# Mutating a minibinder against UPF0102 protein MM35RIKEN_05680

The target was UPF0102 protein MM35RIKEN_05680 from Bacillota, or possibly one domain of it.

Target sequence: MSRSVGTWGEAQVANYLRQKKFRLVAHSYRCRFGEIDLIAMDGNTLCFVEVKTRSNLSVGLPRDYVTAAKRERIRKTALFYLSEKNLDCPVRFDVAEVYRGADGGVARITYMKNAFEVEAN

Starting binder sequence: QQEIEVYEMPDYENMPEYAAAKALIEELSEELSEEELEEVVEEITEGMSEELKNMYFHIFYMVIAAAQ

Predicted structure:
Amino acid sequence: MSRSVGTWGEAQVANYLRQKKFRLVAHSYRCRFGEIDLIAMDGNTLCFVEVKTRSNLSVGLPRDYVTAAKRERIRKTALFYLSEKNLDCPVRFDVAEVYRGADGGVARITYMKNAFEVEAN
Amino acid sequence: QQEIEVYEMPDYENMPEYAAAKALIEELSEELSEEELEEVVEEITEGMSEELKNMYFHIFYMVIAAAQ
Repeated sequence: MSRSVGTWGEAQVANYLRQKKFRLVAHSYRCRFGEIDLIAMDGNTLCFVEVKTRSNLSVGLPRDYVTAAKRERIRKTALFYLSEKNLDCPVRFDVAEVYRGADGGVARITYMKNAFEVEAN
Repeated sequence: QQEIEVYEMPDYENMPEYAAAKALIEELSEELSEEELEEVVEEITEGMSEELKNMYFHIFYMVIAAAQ
């Protein structure tokens, strides 16, 4: 099991989010229900971000790499975070895919806002 | 509605300033917390071009990811 708090891919996405004027709130958030890779504010919307790193090109959308079971764990973890921090703000679930270039550097990030839904009130 | 953005990452490692910036941030990370290091990186990059500032923050995020 990796000891890294963040991965190389999470670091790349974090810098991307900073450039897009998101405010990073947390990384590698864990609770008894699961884990969320990155948590950031996009204006007034709290975004829970799942990061996937790939070393070759993919043909699917980033959301296709997050299983239904993983989505449920992310949703539960996000609800716990909101409760723990006593937050009542719009939320969003995003997915980022980081493509590593042939020379080991980052070639591309594909970022999908609102990749899977939060249940309506 | 879903929104997708494709972003091409600059090749920061080939910028001439990269090696010196990496050495500085790595050294500071040994003495400063993540929060303190971020504040210092903000201060030292004030007045730099956006390209250079982005390079420094790229290094910052790589360093905190490796340290944790």

Every structure and binding change described here came from a computed prediction for each variant, and none was measured.

## The third helix and the C-terminus

The first mutant carried p.Tyr61His, in the binder's third helix. Tyr61 had rested against the target's Ala11, Ala14, Asn15, Arg18 and Leu24. The mutation likely disfavored complex formation strongly, and the starting design was kept. The mutant could not be placed reliably on the target, so its contacts were unknown. The smaller, more polar histidine probably could not cover this partly nonpolar patch as tyrosine had.

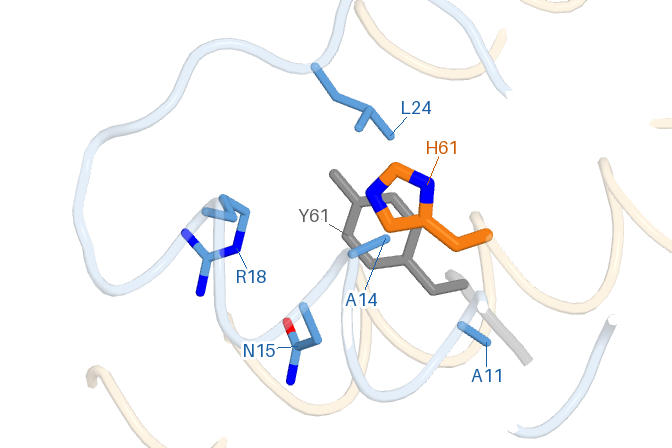
Binder mutation p.Tyr61His near target Ala11, Ala14, Asn15, Arg18 and Leu24, with the old side chain in gray, the new one in orange and target residues in blue. Throughout, dashed lines are the polar contacts of just the one model drawn; the discussion ignores those that don't recur across predictions.

Next, p.Gln68Glu changed the binder's C-terminal residue, which had only grazed the target's Arg3 and Val5. Applied to this binder, it was predicted to be neutral for binding and was not kept. Glu68 stayed in faint contact with Arg3 without forming a salt bridge. An exposed chain end probably offered little support for such a pair.

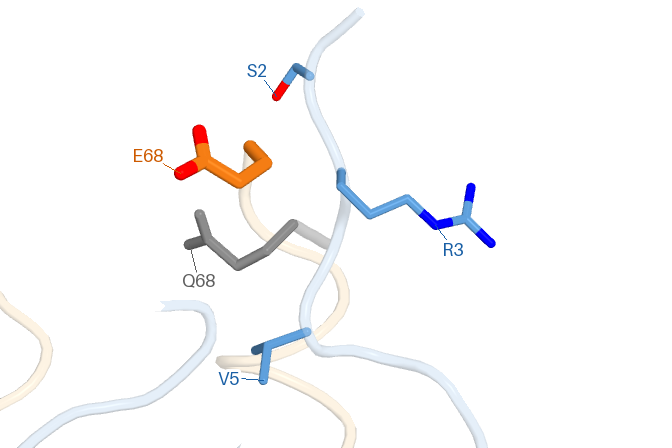
Binder mutation p.Gln68Glu with target Ser2, Arg3 and Val5.

Back in the third helix, p.Phe57Leu replaced a ring that had lain against the target's Arg18. When it was introduced, predicted binding was greatly weakened, and Phe57 was retained. No dependable arrangement of the complex emerged. An aromatic face can lie along an arginine side chain, and leucine may have been a poor substitute in this setting, though there were no contacts to confirm that.

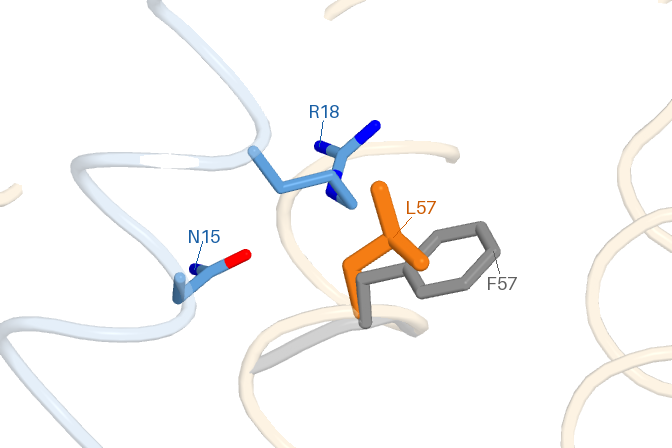
Binder mutation p.Phe57Leu, overlaid on the earlier design's pose, with target Asn15 and Arg18.

## The binder's strand

Binder Glu3 had formed a backbone hydrogen bond with the target's Lys113 and also leaned on that residue. With p.Glu3Gln, the binder likely ranked alongside the best design so far, which stayed unchanged. Gln3 preserved both contacts. Glutamine has nearly the shape of glutamate, so the result suggested that the negative charge contributed little.

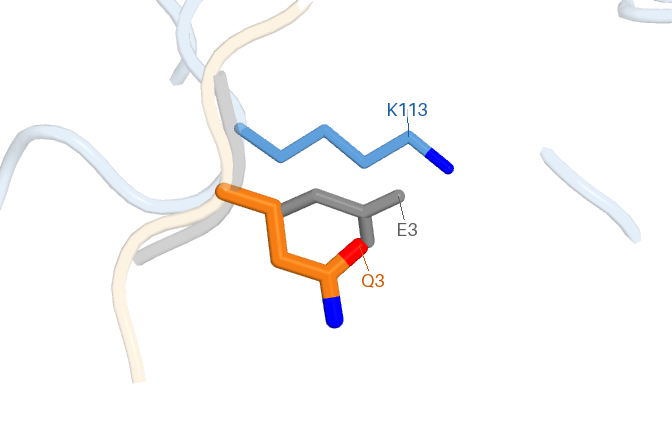
Binder mutation p.Glu3Gln with target Lys113.

The mutation p.Glu3Lys reversed the charge at the same position, beside the target's Lys113. It likely left complex formation unaffected and was set aside. Lys3 lost the side-chain packing but kept the backbone hydrogen bond. Pairing between strands uses main-chain atoms, which probably explained why even a like charge was tolerated.

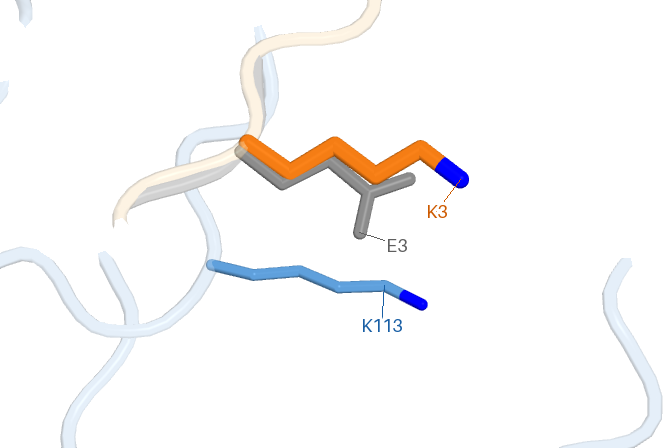
Binder mutation p.Glu3Lys with target Lys113.

## The helix face opposite Gln12 and Arg18

The next mutant had p.His58Asn in the third helix, where histidine had made only marginal contact with the target's Gln12 and Asn15. The mutation was predicted to be highly beneficial for binding, and this mutant became the best design so far. Asn58 formed a hydrogen bond to Gln12. Its compact amide, able to both donate and accept hydrogen bonds, probably turned a loose approach into a definite contact.

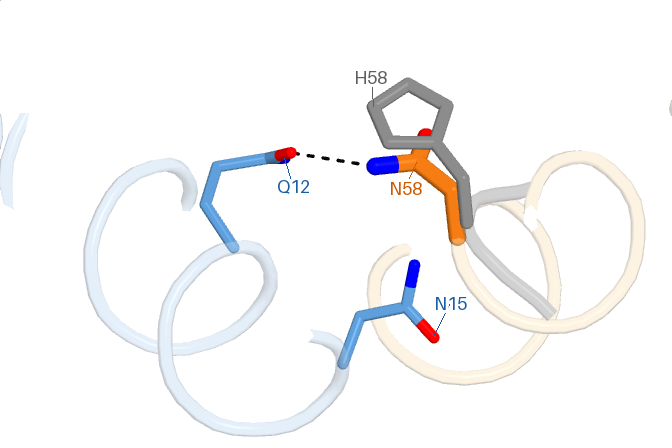
Binder mutation p.His58Asn with target Gln12 and Asn15.

Then p.Phe57Leu was tried with Asn58 present, Phe57 still lying against the target's Arg18. Once it was introduced, predicted binding was sharply weakened, and the mutation was discarded. The complex again could not be modelled with confidence. Whatever leucine disturbed, the neighboring asparagine apparently did not make up for it.

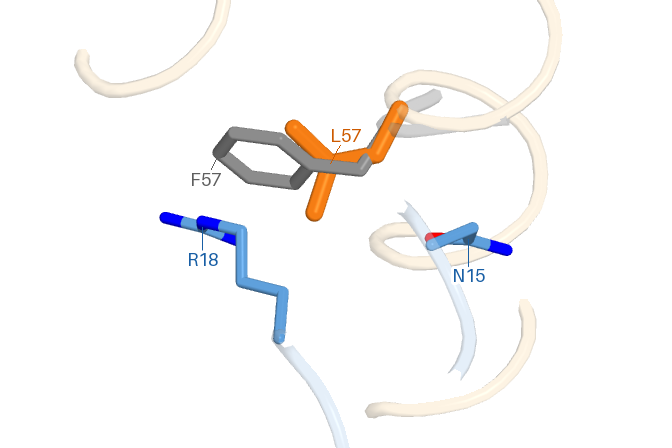
Binder mutation p.Phe57Leu with target Asn15 and Arg18.

The mutation p.Asn58Met exchanged the amide bonded to the target's Gln12 for a long, flexible, nonpolar side chain. With it, the binder likely ranked below the best design so far, so Asn58 stayed. Met58 merely brushed Gln12 and Asn15. Elsewhere, binder Met9 lost its packing with Gln12, while binder Ala65 settled against target Thr7. The likely cost was giving up a hydrogen bond without gaining close packing at position 58.

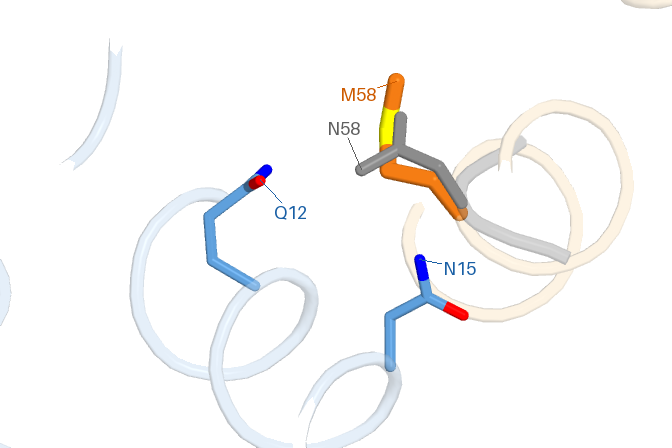
Binder mutation p.Asn58Met with target Gln12 and Asn15.

## The strand and the N-terminal loop

In the binder's strand, p.Val6Met lengthened a side chain that had sat against the target's Arg108. The mutation likely left complex formation unaffected and was not carried forward. Met6 made the same contact. Either nonpolar residue could presumably rest along the arginine's hydrocarbon stem, and the extra length found no new partner.

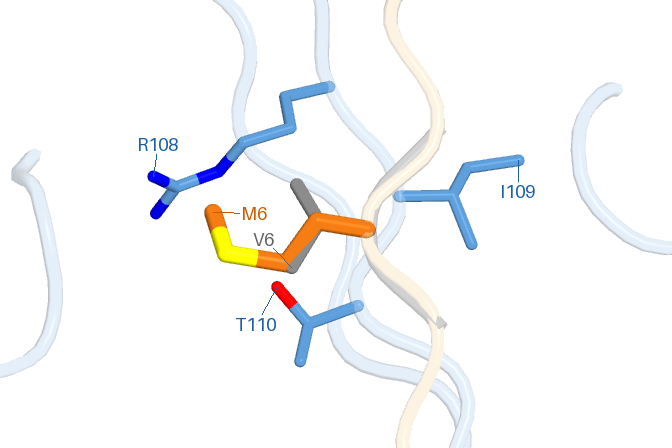
Binder mutation p.Val6Met with target Arg108, Ile109 and Thr110.

The mutation p.Glu3Lys was then made in the Asn58 design, where Glu3 had a salt bridge to the target's Lys113 as well as packing and a backbone hydrogen bond. It was predicted to be neutral for binding, and Glu3 remained. Lys3 held only the backbone bond, while binder Glu8 gained contact with target Val106. The salt bridge seemed dispensable, as exposed charge pairs often are when water competes for them.

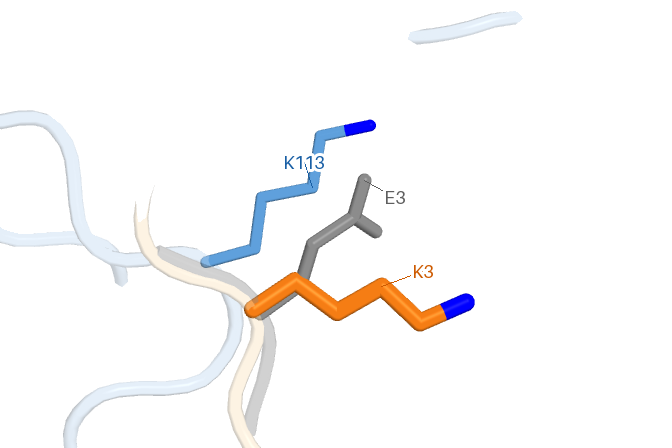
Binder mutation p.Glu3Lys in the Asn58 design, with target Lys113.

In the N-terminal loop, p.Gln2Asn shortened a residue that had hydrogen-bonded to the target's Arg63 and to the backbone of Ala115. With this mutation in the best design so far, predicted binding was essentially unchanged, and it was not adopted. Asn2 still reached Arg63, and its other bond moved to the backbone of target Asn114. The loop appeared adaptable enough to accommodate either amide.

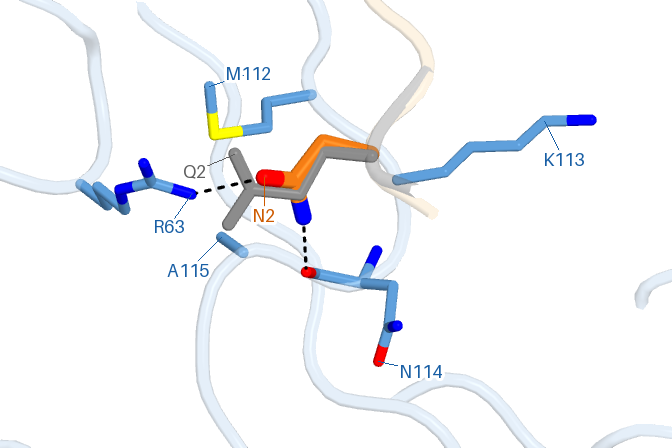
Binder mutation p.Gln2Asn with target Arg63, Met112, Lys113, Asn114 and Ala115.

Further along the strand, p.Glu8Lys reversed the charge of a residue that had formed a salt bridge with the target's Arg108. The mutant likely ranked alongside the best design so far and did not replace it. Lys8 lost the bridge and only skimmed target Val106 and Ala107, while binder Ala65 gained contact with target Thr7. This charge pair, too, probably added little, and the flexible lysine may have avoided repulsion by turning away.

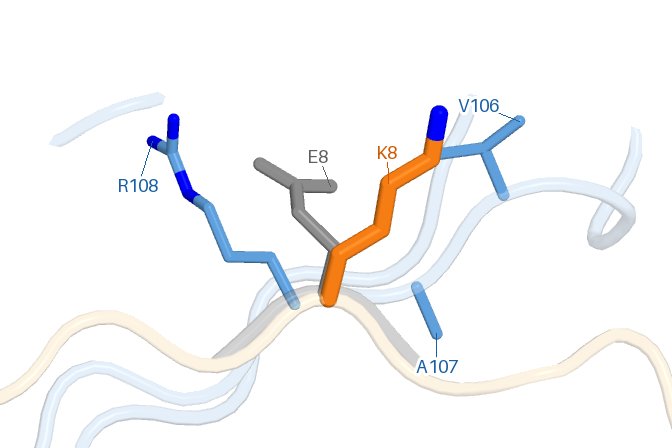
Binder mutation p.Glu8Lys with target Val106, Ala107 and Arg108.

## Along the third helix

Near the end of the third helix, p.Ala65Phe put a large ring in place of a methyl group that had scarcely reached the target's Thr7. The mutation likely favored complex formation, and the mutant, now carrying Asn58 and Phe65, became the best design so far. Phe65 nestled against Glu10, Ala11 and Ala14 on the target's helix and Leu24, His27 and Leu38 on its strands. It probably filled a largely nonpolar hollow that alanine had left vacant.

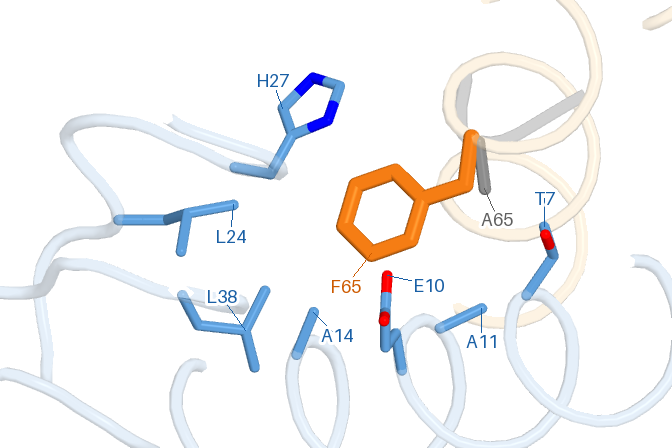
Binder mutation p.Ala65Phe with target Thr7, Glu10, Ala11, Ala14, Leu24, His27 and Leu38.

Earlier in that helix, p.Lys53Met removed a positive charge that had sat close to the target's positively charged Arg18. It was predicted to be neutral for binding, and Lys53 was retained. Met53 made only slight contact with Arg18. Any repulsion had probably been mild, and methionine supplied little packing of its own.

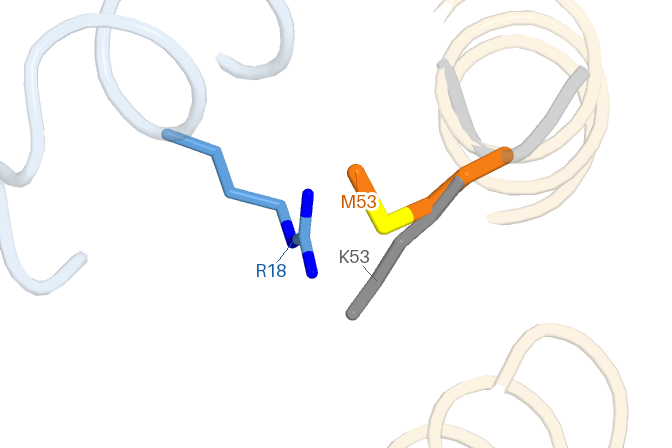
Binder mutation p.Lys53Met with target Arg18.

The mutation p.Phe65Trp enlarged the ring seated among the target's Glu10, Ala11, Ala14, Leu24, His27 and Leu38. When it was introduced, predicted binding stayed essentially the same, so Phe65 was kept. Trp65 maintained those contacts and added a hydrogen bond to His27, but binder Tyr61 no longer lay against target Arg18. The hollow seemed to accept either ring, with the gain and loss perhaps cancelling.

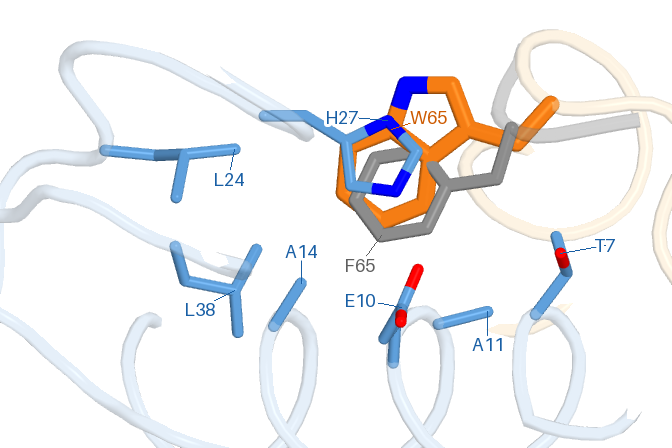
Binder mutation p.Phe65Trp with target Thr7, Glu10, Ala11, Ala14, Leu24, His27 and Leu38.

Next, p.Phe57Tyr added a hydroxyl to the ring resting on the target's Arg18. With it, the binder likely ranked level with the best design so far, and the mutation was not taken up. Tyr57 lay against Arg18 as phenylalanine had. The hydroxyl found no hydrogen-bonding partner on the target, which probably explained the lack of change.

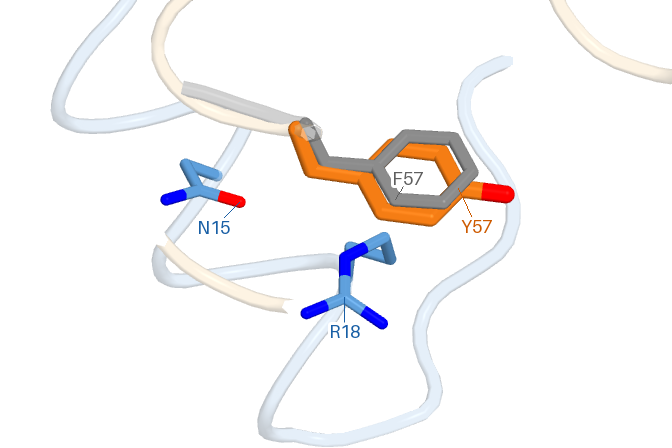
Binder mutation p.Phe57Tyr with target Asn15 and Arg18.

The mutation p.Asn58Leu put a branched, nonpolar side chain where asparagine had hydrogen-bonded to the target's Gln12. It likely left complex formation unaffected, and Asn58 stayed. Leu58 fitted against target Ala11, Gln12 and Asn15, while binder Tyr7 lost contact with target Ile109. Close packing could apparently stand in for the hydrogen bond, whereas histidine and methionine had provided neither. The comparison was imperfect, because only leucine was tried with Phe65 present.

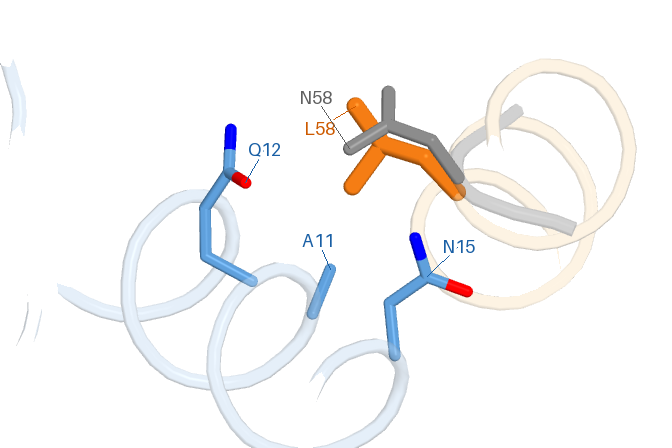
Binder mutation p.Asn58Leu with target Ala11, Gln12 and Asn15.

## The N-terminal loop beside Arg63

The mutation p.Gln2Pro removed the amide that had bonded to the target's Arg63 and the backbone of Ala115. Applied to this binder, it was predicted to be neutral for binding and was not kept. Pro2 made neither bond and instead rested against target Met112. Either that nonpolar contact compensated or the hydrogen bonds at this end had mattered little.

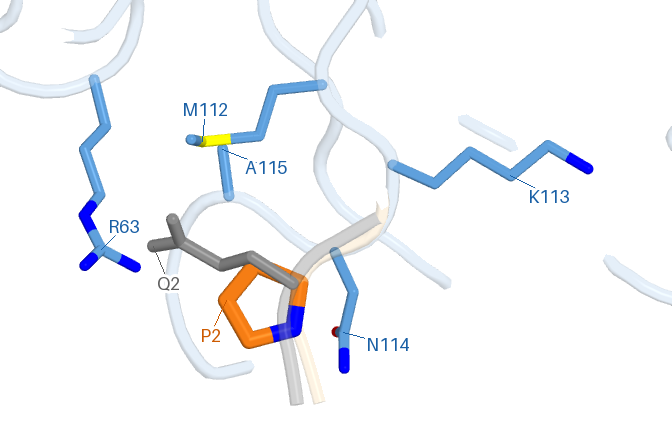
Binder mutation p.Gln2Pro with target Arg63, Met112, Lys113, Asn114 and Ala115.

## The surface around Asn15 and Arg18

In the third helix, p.Phe57Thr replaced the ring against the target's Arg18 with a small polar side chain. When it was introduced into the best design so far, predicted binding was essentially unchanged, and Phe57 remained. Thr57 still contacted Arg18 and added a hydrogen bond to target Asn15.

Several neighboring contacts shifted as well. Target Arg18 gained a salt bridge from binder Glu38 and a hydrogen bond from binder Tyr61, and it was no longer close to binder Lys53. The backbone of binder Asn58 bonded to target Asn15, while binder Asn54 lost its bond to target Gln19. These polar contacts may have compensated for the ring, which was therefore not essential in this design. Phe65 might also have made the interface more forgiving than it had been when leucine was tried.

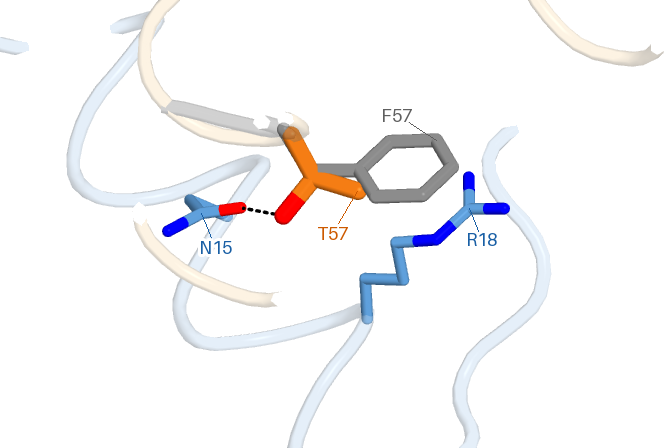
Binder mutation p.Phe57Thr with target Asn15 and Arg18.

## The resulting design

The best design overall carried p.His58Asn and p.Ala65Phe. It was predicted to bind far better than the starting design, and its interface was modelled with confidence.

Final binder sequence: QQEIEVYEMPDYENMPEYAAAKALIEELSEELSEEELEEVVEEITEGMSEELKNMYFNIFYMVIFAAQ

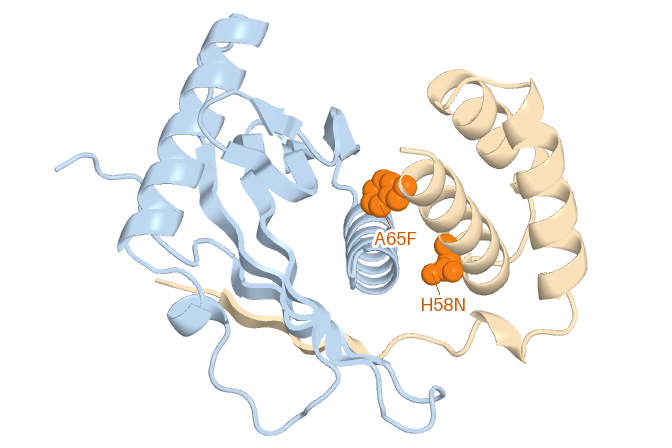
The whole final complex, with the target in pale blue, the binder in pale orange and the side chains that differ from the start as orange spheres.

## What this target wants from a binder

The predictions favored a binder that paired a strand with the target and laid a helix alongside it. Binder residues 3, 5, 7 and 9 made backbone hydrogen bonds to target Lys113, Tyr111, Ile109 and Ala107, respectively. Positions 2, 3, 6 and 8 tolerated every substitution tried, even charge reversals at 3 and 8. The side chains of binder Ile4, Glu5, Tyr7 and Met9 also met the target, as did Asn54 and Met62 in the helix, but their importance went untested.

The clear preferences lay on the third helix. At position 61, the predictions favored tyrosine over histidine for covering the target patch around Ala11, Ala14 and Leu24. At position 65, they favored a large aromatic, phenylalanine or equally tryptophan, reaching toward target Leu24, His27 and Leu38. Position 58 did best with a definite contact to target Gln12, through asparagine's hydrogen bond or leucine's packing. Position 57 accepted an aromatic ring against target Arg18 or, with Phe65 present, a threonine that also bonded to target Asn15.

The predictions argued against histidine at 61, histidine or methionine at 58, alanine at 65, and leucine at 57, at least without Phe65. Adjusting peripheral charges at positions 3, 8, 53 and 68 brought no predicted gain.